Target, ribonuclease P protein component from a Bdellovibrionales bacterium: MSKVVTERFPKTARLLRTSDFSFRPFRRYETASFRIFYTTAGSGRLGLSISKRVLKNASARNRVRRLAREAFRKNRELFAGMDLNVVGRDRLREAWKHLSTKEVASELSDFIAKTR

Starting nanobody, numbered sequentially along the chain: QVQLVESGGGLVQPGGSLRLSCAASGFTASRYSVGWYRQAPGKQRELVARFLTSGRTIYADSVKGRFTISGDNAKNTVYLQMNSLKPEDTAVYYCNAFDPGNYDPDEDNNYWGQGTQVTVSS

The two are predicted to dock like this:
Amino acid sequence: MSKVVTERFPKTARLLRTSDFSFRPFRRYETASFRIFYTTAGSGRLGLSISKRVLKNASARNRVRRLAREAFRKNRELFAGMDLNVVGRDRLREAWKHLSTKEVASELSDFIAKTR
Amino acid sequence: QVQLVESGGGLVQPGGSLRLSCAASGFTASRYSVGWYRQAPGKQRELVARFLTSGRTIYADSVKGRFTISGDNAKNTVYLQMNSLKPEDTAVYYCNAFDPGNYDPDEDNNYWGQGTQVTVSS
Repeated sequence: MSKVVTERFPKTARLLRTSDFSFRPFRRYETASFRIFYTTAGSGRLGLSISKRVLKNASARNRVRRLAREAFRKNRELFAGMDLNVVGRDRLREAWKHLSTKEVASELSDFIAKTR
Repeated sequence: QVQLVESGGGLVQPGGSLRLSCAASGFTASRYSVGWYRQAPGKQRELVARFLTSGRTIYADSVKGRFTISGDNAKNTVYLQMNSLKPEDTAVYYCNAFDPGNYDPDEDNNYWGQGTQVTVSS
């Protein structure tokens, strides 16, 4: 059975669209591997940015993106109500080959704990 | 159509209690992760409490020991019991529902209620 998700404009006592909160200021948090720009009135969206300046090799960038998406997906309820733009930091040049889903998940969990 | 209706807000003296309700329709609330958020004037909206689909609960540090989130599946309703209220708890409180089973990080994954005002003032 498919879920029916209906997003409509708000009326009294009904669901508000995420865009109604689009003018909230971003906040910033740094983990070992990432700089995270976020809102706390978001829709659960995730952007992942790793520049060529940080990792020249496209497969390296894709590996880090895949690890981050997987870690975020496994912990998605902890990020409910947020929009995140996650930017790779220079440390990834040295760390990317040994970075694991577990380590990324730990960094994201620390972020959530700090933003309460 | 998914809808969240908050109720139970009001004016209360410091040290008082209120119970907020979030009645859900258009989905079974036990299949969603449901949370309470609040926004005070001039401040960003912040998490207050979230009920995970696993049964675990999360609380903001500022409300631990004073607030309790709970659910009633028969009424498709999630509650926030707020005890020992302080003036700094004054805010609009919003109910939020998140569907972890249909998560897509490129899409809108959240539903928000209209909010209910809580004012704690002597």

All structures and outcomes here are computed predictions, not laboratory measurements.

## Mutant 1

What does Pro105Gly/Asp108Lys do in the binder's CDR3?

Result: It is predicted to be deleterious. In the starting design, which serves as the baseline, Pro105 rests against target Leu46 and shares a backbone hydrogen bond with it, while Asp108 lies against target Ser43. Glycine may loosen the loop, and lysine reverses a charge, but the mutant has no reliable placement on the target, so its contacts are unknown.

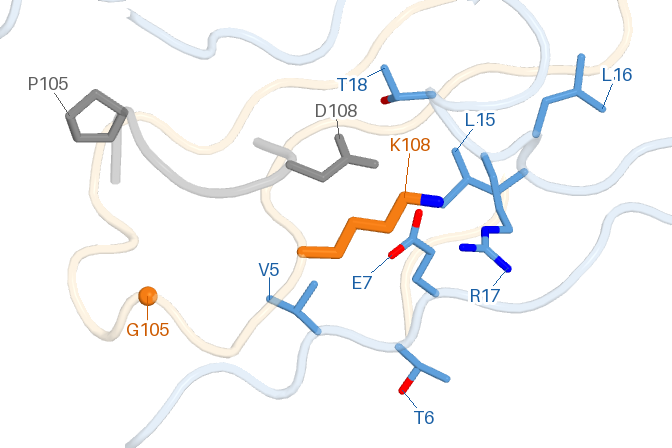
Pro105Gly/Asp108Lys laid onto the baseline pose, with old side chains gray, new ones orange and target residues, including Thr6, Glu7 and Arg17, blue. Dashes in these pictures mark polar contacts in a single prediction; the description keeps to bonds found in a majority of the models.

## Mutant 2

How does Tyr32Trp/Asp108Lys/Asn110Val/Tyr111Phe fare, spanning CDR1 and CDR3?

Result: The prediction is strongly deleterious, with no dependable pose. The binder's two tyrosines contribute little contact, but Asn110 hydrogen-bonds to the target backbone at Ser43 and Gly81. Valine's side chain cannot do this, which may add to any cost of the charge reversal at 108.

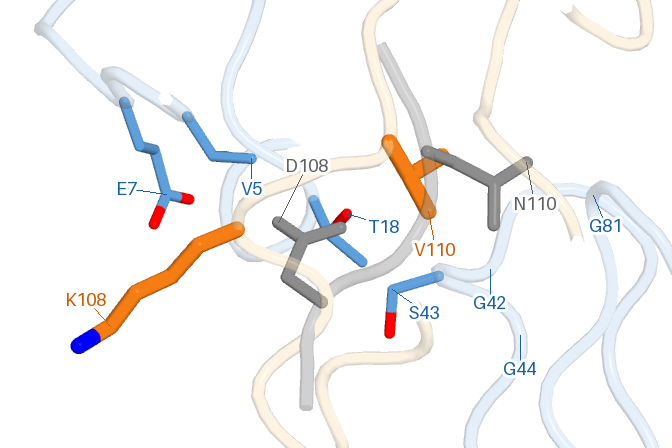
Asn110Val/Asp108Lys on the baseline pose, with target Ser43, Gly44 and Gly81.

## Mutant 3

What follows from Ile58Gln/Asn102Tyr/Pro105Lys/Tyr111Leu?

Result: This set is predicted to be highly deleterious. Ile58 in CDR2 meets target Arg116, and Pro105 meets target Leu46; the other two positions hardly engage. Making both packing residues polar may be why no clear pose emerges.

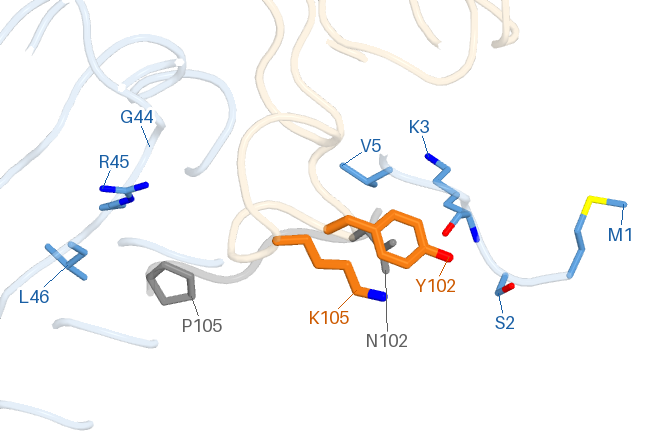
Pro105Lys/Asn102Tyr on the baseline pose, with target Gly44, Arg45 and Leu46.

## Mutant 4

What happens with Leu52Lys/Ile58Trp/Glu107His/Asp108Asn?

Result: A strongly deleterious effect is predicted, and the placement becomes uncertain. CDR2 gains a lysine and a bulky ring, while CDR3 loses two acids near target Ser43 and Arg45. The more positive binder may suit this arginine-rich surface poorly.

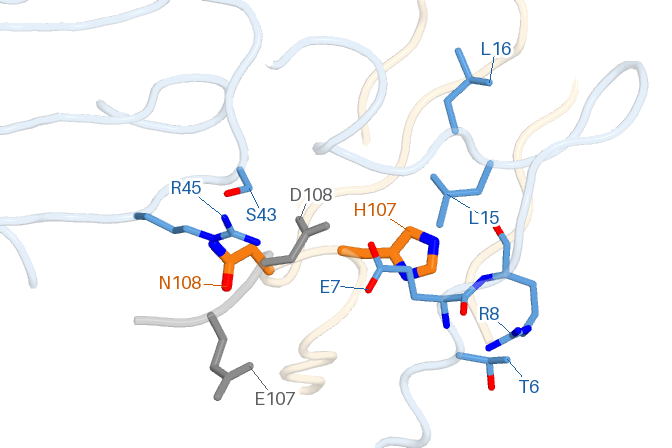
Asp108Asn/Glu107His on the baseline pose, with target Ser43 and Arg45.

## Mutant 5

How does the binder respond to Leu52Val/Thr53His/Asp99Trp/Pro105Ile?

Result: The combination is predicted to be severely deleterious. Thr53 in CDR2 hydrogen-bonds to target Glu77 through both backbone and side chain. Histidine may not fit that arrangement, though with four changes and no trustworthy pose the cause stays open.

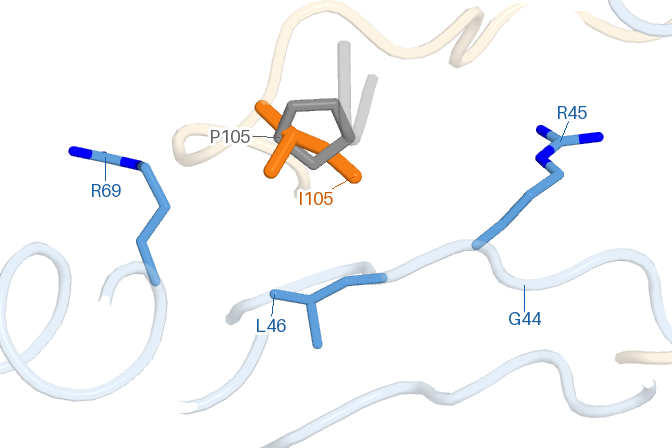
Pro105Ile with target Gly44, Arg45, Leu46 and Arg69.

## Mutant 6

What about Ser33Leu/Arg50Lys/Tyr59Asn/Pro105Ile, across all three CDRs?

Result: It is predicted to be strongly deleterious, leaving the pose unresolved. Leucine adds bulk where Ser33 grazes target Glu77, and lysine replaces an arginine lying against target Ala80. Pro105Ile recurs, making lost loop rigidity a suspect, though it is not tested alone.

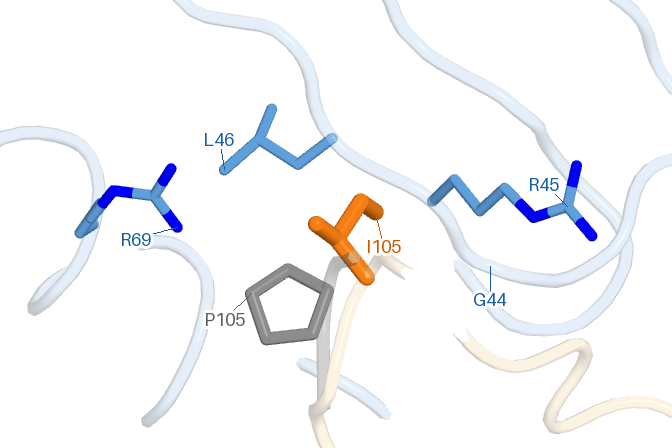
Pro105Ile on the baseline pose, with target Leu46 and Arg69.

## Mutant 7

What is the effect of Tyr59Val/Tyr103Leu/Asp106Glu/Asp108Lys?

Result: The predicted effect is deleterious. In CDR3, Tyr103 lies against target Arg73 and Arg76, and Asp106 forms a salt bridge with target Arg69. Leucine lacks the flat ring that suits arginine, and glutamate moves the charge outward. Either could matter, but the new contacts cannot be read reliably.

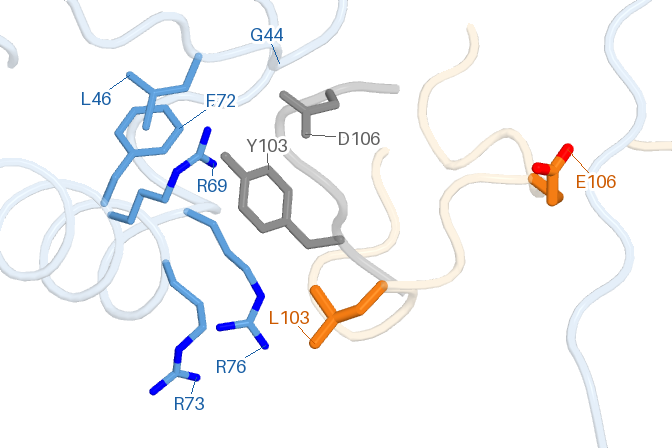
Tyr103Leu/Asp106Glu on the baseline pose, with target Arg69, Arg73 and Arg76.

## Mutant 8

How does Arg50Gly/Ile58Leu/Asn109Tyr/Tyr111Arg compare with the baseline?

Result: These mutations are predicted to be deleterious, and no firm pose is found. Asn109 in CDR3 hydrogen-bonds to the backbone of target Ser43 and Gly44, where tyrosine may be too large. Glycine at 50 also removes a side chain that meets target Ala80.

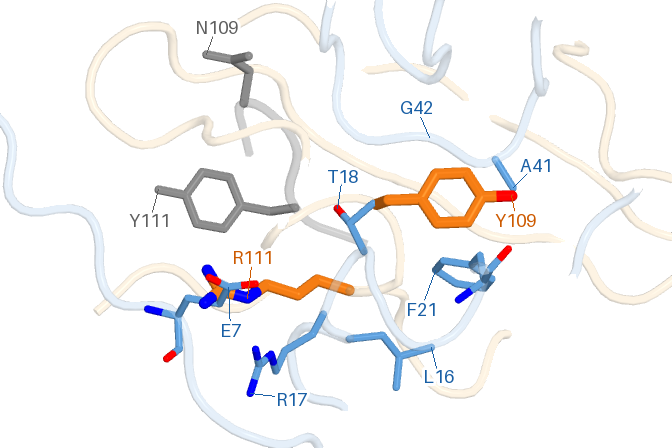
Asn109Tyr/Tyr111Arg on the baseline pose, with target Phe21, Ala41 and Gly42.

## Mutant 9

What does the pair Arg50Gln/Asn110Asp do?

Result: It is predicted to be highly deleterious, with no settled placement. Aspartate has asparagine's shape, but its side chain cannot donate hydrogen bonds, so it may be mismatched with the backbone carbonyls of target Ser43 and Gly81. The change beside target Ala80 could also contribute.

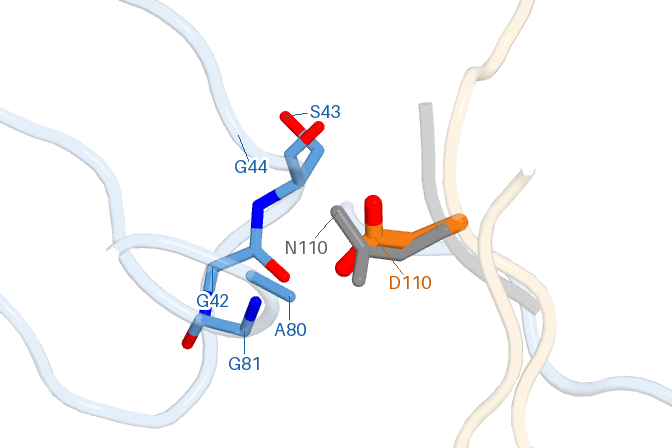
Asn110Asp on the baseline pose, with target Ser43, Ala80 and Gly81.

## Mutant 10

Where does Tyr59Phe/Asn109Gly lead?

Result: The prediction is strongly deleterious, and the pose is uncertain. Tyr59 in CDR2 only brushes target Arg116. The likelier cause is the removal of the Asn109 amide that bonds to target Ser43 and Gly44.

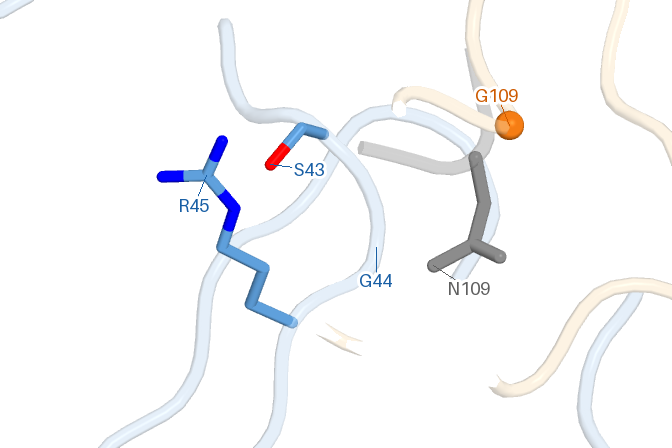
Asn109Gly on the baseline pose, with target Ser43, Gly44 and Arg45.

## Mutant 11

What happens with Tyr59Phe/Pro100Asn?

Result: This pair is predicted to be beneficial. Asn100 in CDR3 keeps proline's backbone hydrogen bond to target Arg76 and its packing against target Glu77, and adds side-chain hydrogen bonds to both helix residues. Phe59 still only skims target Arg116, so the new bonds are a plausible but unisolated explanation. The pose shifts, and binder Trp112 loses its bond to the backbone of target Gly42. Both mutations enter the baseline.

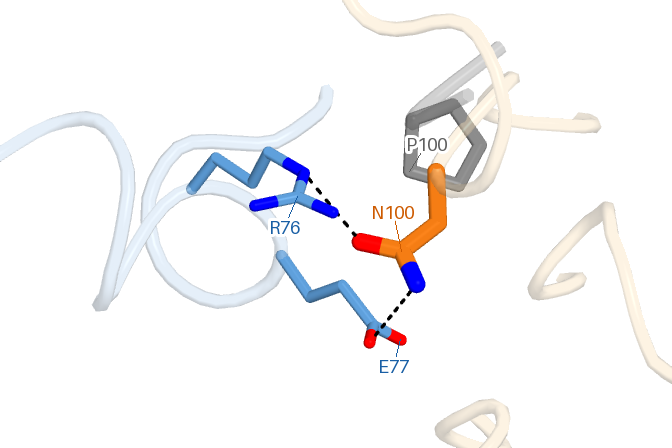
Pro100Asn with target Arg76 and Glu77.

## Mutant 12

How does the new baseline take Leu52His/Thr53Asp/Phe59Tyr/Asp108Thr?

Result: A severely deleterious outcome is predicted, without a credible pose. Binder Leu52 and Thr53 both press against target Glu77. Aspartate at 53 replaces a hydrogen-bonding hydroxyl with a negative charge that probably repels the glutamate.

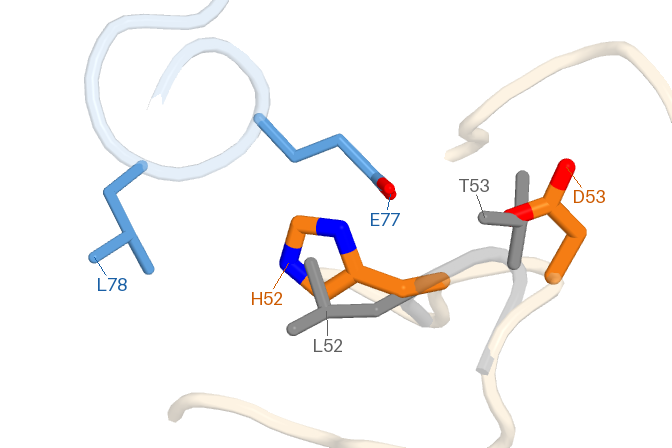
Thr53Asp/Leu52His on the baseline pose, with target Glu77 and Leu78.

## Mutant 13

What comes of Ile58Glu/Phe98Met?

Result: It is predicted to be strongly deleterious, and the binder cannot be placed reliably. Phe98 in CDR3 spans target Arg76, Glu77 and Ala80, a patch that flexible methionine may cover less well. Glutamate at 58 could in principle pair with target Arg116, but no such benefit is evident.

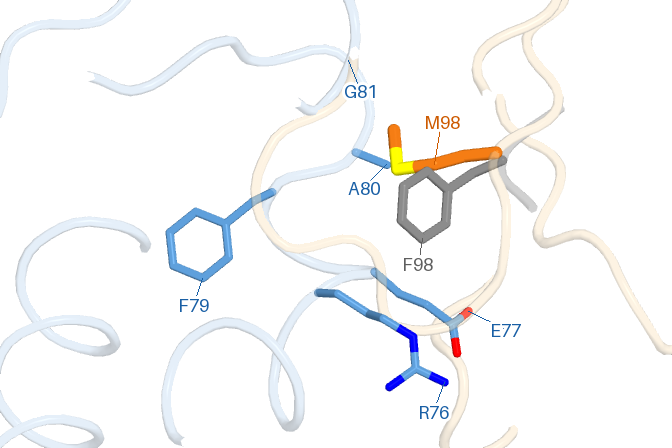
Phe98Met on the baseline pose, with target Arg76, Glu77 and Ala80.

## Mutant 14

How does Thr53Ser/Asn100Tyr/Asp108Ala/Asn110Ser fare?

Result: The set is predicted to be strongly beneficial. Ser53 keeps the hydrogen bonds to target Glu77. Tyr100 gives up asparagine's side-chain bonds but retains the backbone bond to target Arg76 and packing on Glu77. Ala108 makes only glancing contact. Ser110 trades asparagine's bonds for a backbone-to-backbone bond with target Ser43 and a bond to the backbone of target Ala80.

In the binder's framework, Gln44 and Arg45 gain packing on target Thr40, and Trp112 on target Ala41, while binder Tyr37 and Arg50 lose contacts with target Ala80. Smaller side chains may let the binder settle closer, though no single mutation can be credited. All four join the baseline.

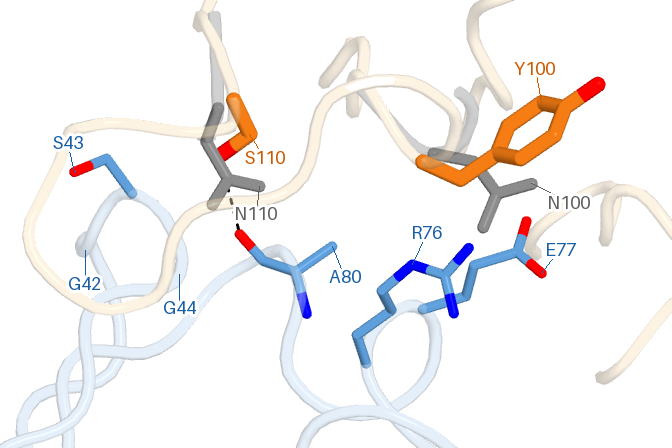
Asn110Ser/Asn100Tyr, with the old binder laid onto the new pose, and target Ser43, Arg76, Glu77 and Ala80.

## Mutant 15

What is the effect of Thr28Asp/Phe98Tyr/Tyr100His/Pro105Thr?

Result: The predicted effect is highly deleterious. Asp28 in CDR1 makes no steady contact, Tyr98 keeps phenylalanine's partners, and Thr105 holds target Leu46 while also reaching Arg69 and Phe72. His100, however, loses the backbone bond to target Arg76 and scarcely meets Glu77.

As the pose shifts, binder Ser33 loses its bond to target Glu77, Tyr103 its packing on target Arg76, and Tyr37 its packing on target Gly81. These losses seem to outweigh regained contacts with target Ala80 and a new backbone bond from binder Asn102 to target Arg76.

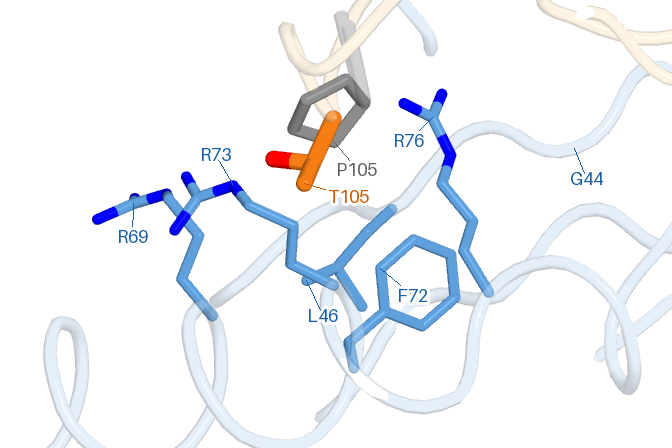
Pro105Thr with target Leu46, Arg69 and Phe72.

## Mutant 16

What does Phe27Thr/Arg31Glu/Asn96Ser/Ser110Trp do?

Result: It is predicted to be severely deleterious, with no clear pose. Tryptophan probably crowds the space Ser110 occupies between target Ser43 and Ala80. The other three positions have little or no target contact but might affect loop shape.

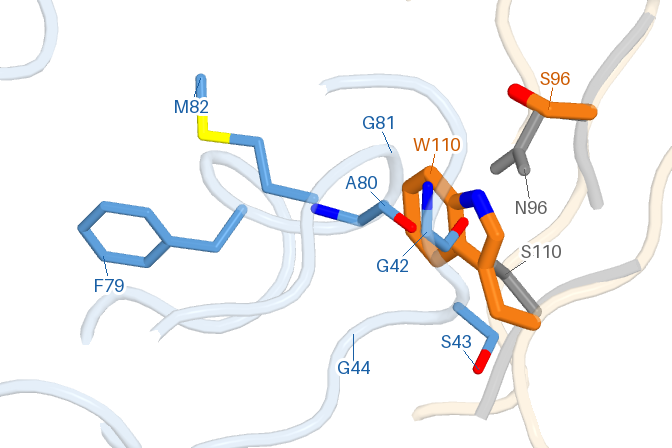
Ser110Trp/Asn96Ser on the baseline pose, with target Ser43, Ala80 and Gly81.

## Mutant 17

What about Leu52Phe/Phe59Leu/Asn96Leu/Tyr103Ile?

Result: The prediction is strongly deleterious, and the new contacts are uncertain. Isoleucine removes the ring lying against target Arg73 and Arg76, while phenylalanine at 52 adds bulk beside target Glu77. Both may disturb the fit along that helix.

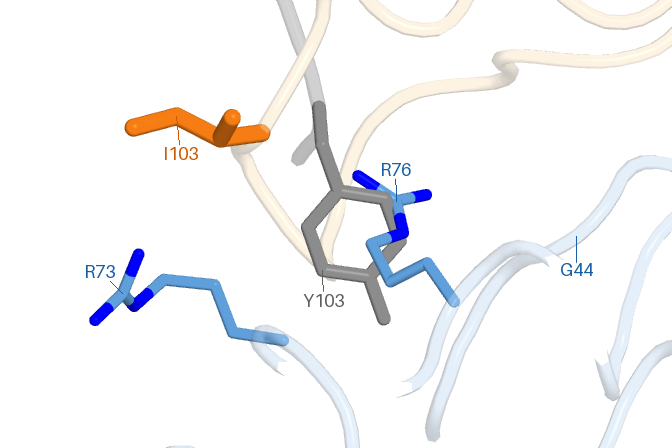
Tyr103Ile with target Gly44, Arg73 and Arg76.

## Mutant 18

How does Pro105Phe/Ser110Ile compare with the baseline?

Result: The pair is predicted to be highly deleterious and yields no dependable pose. Pro105 and Ser110 bond backbone to backbone with target Leu46 and Ser43, respectively. Larger hydrophobic side chains may prevent so close an approach.

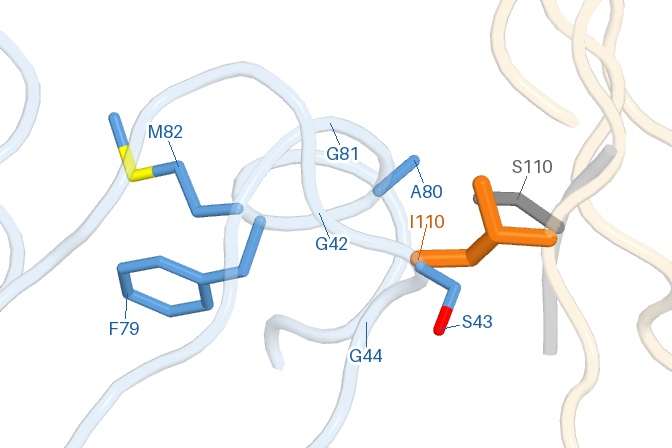
Ser110Ile on the baseline pose, with target Ser43, Ala80 and Gly81.

## The resulting design

The best design carries Thr53Ser/Tyr59Phe/Pro100Tyr/Asp108Ala/Asn110Ser. It is predicted to be far better than the start, with moderate confidence in its modelled interface.

Final nanobody: QVQLVESGGGLVQPGGSLRLSCAASGFTASRYSVGWYRQAPGKQRELVARFLSSGRTIFADSVKGRFTISGDNAKNTVYLQMNSLKPEDTAVYYCNAFDYGNYDPDEANSYWGQGTQVTVSS

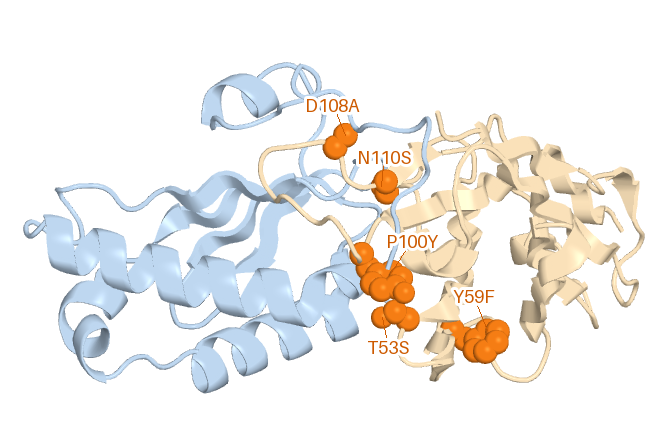
The whole final complex, with the target pale blue, the binder pale orange and side chains that differ from the start as orange spheres.

## What does this target want from a binder?

Along the target helix bearing Arg73, Arg76 and Glu77, the predictions favor aromatic binder residues: Phe98, Tyr100 and Tyr103. Position 100 also accommodates proline or asparagine, which share tyrosine's backbone bond to target Arg76. Small hydroxyl residues at binder positions 33 and 53 hydrogen-bond to target Glu77, with Leu52 packed alongside.

The target's loops and neighboring strand mainly offer backbone. Here the predictions favor compact binder residues: Pro105 against target Leu46, Asn109 at target Ser43 and Gly44, and a small, neutral, polar residue such as serine at 110. The binder's framework also takes part, with Gln44, Arg45, Tyr37 and Trp112 covering target Arg27, Thr40 to Gly42, and Gly81.

The predictions disfavor aspartate or histidine at binder position 53, lysine at 108, hydrophobic or acidic residues at 110, loss of the rings at 98 and 103, and replacement of Pro105 or Asn109. Every mutant combines several mutations, so each of these preferences remains an inference.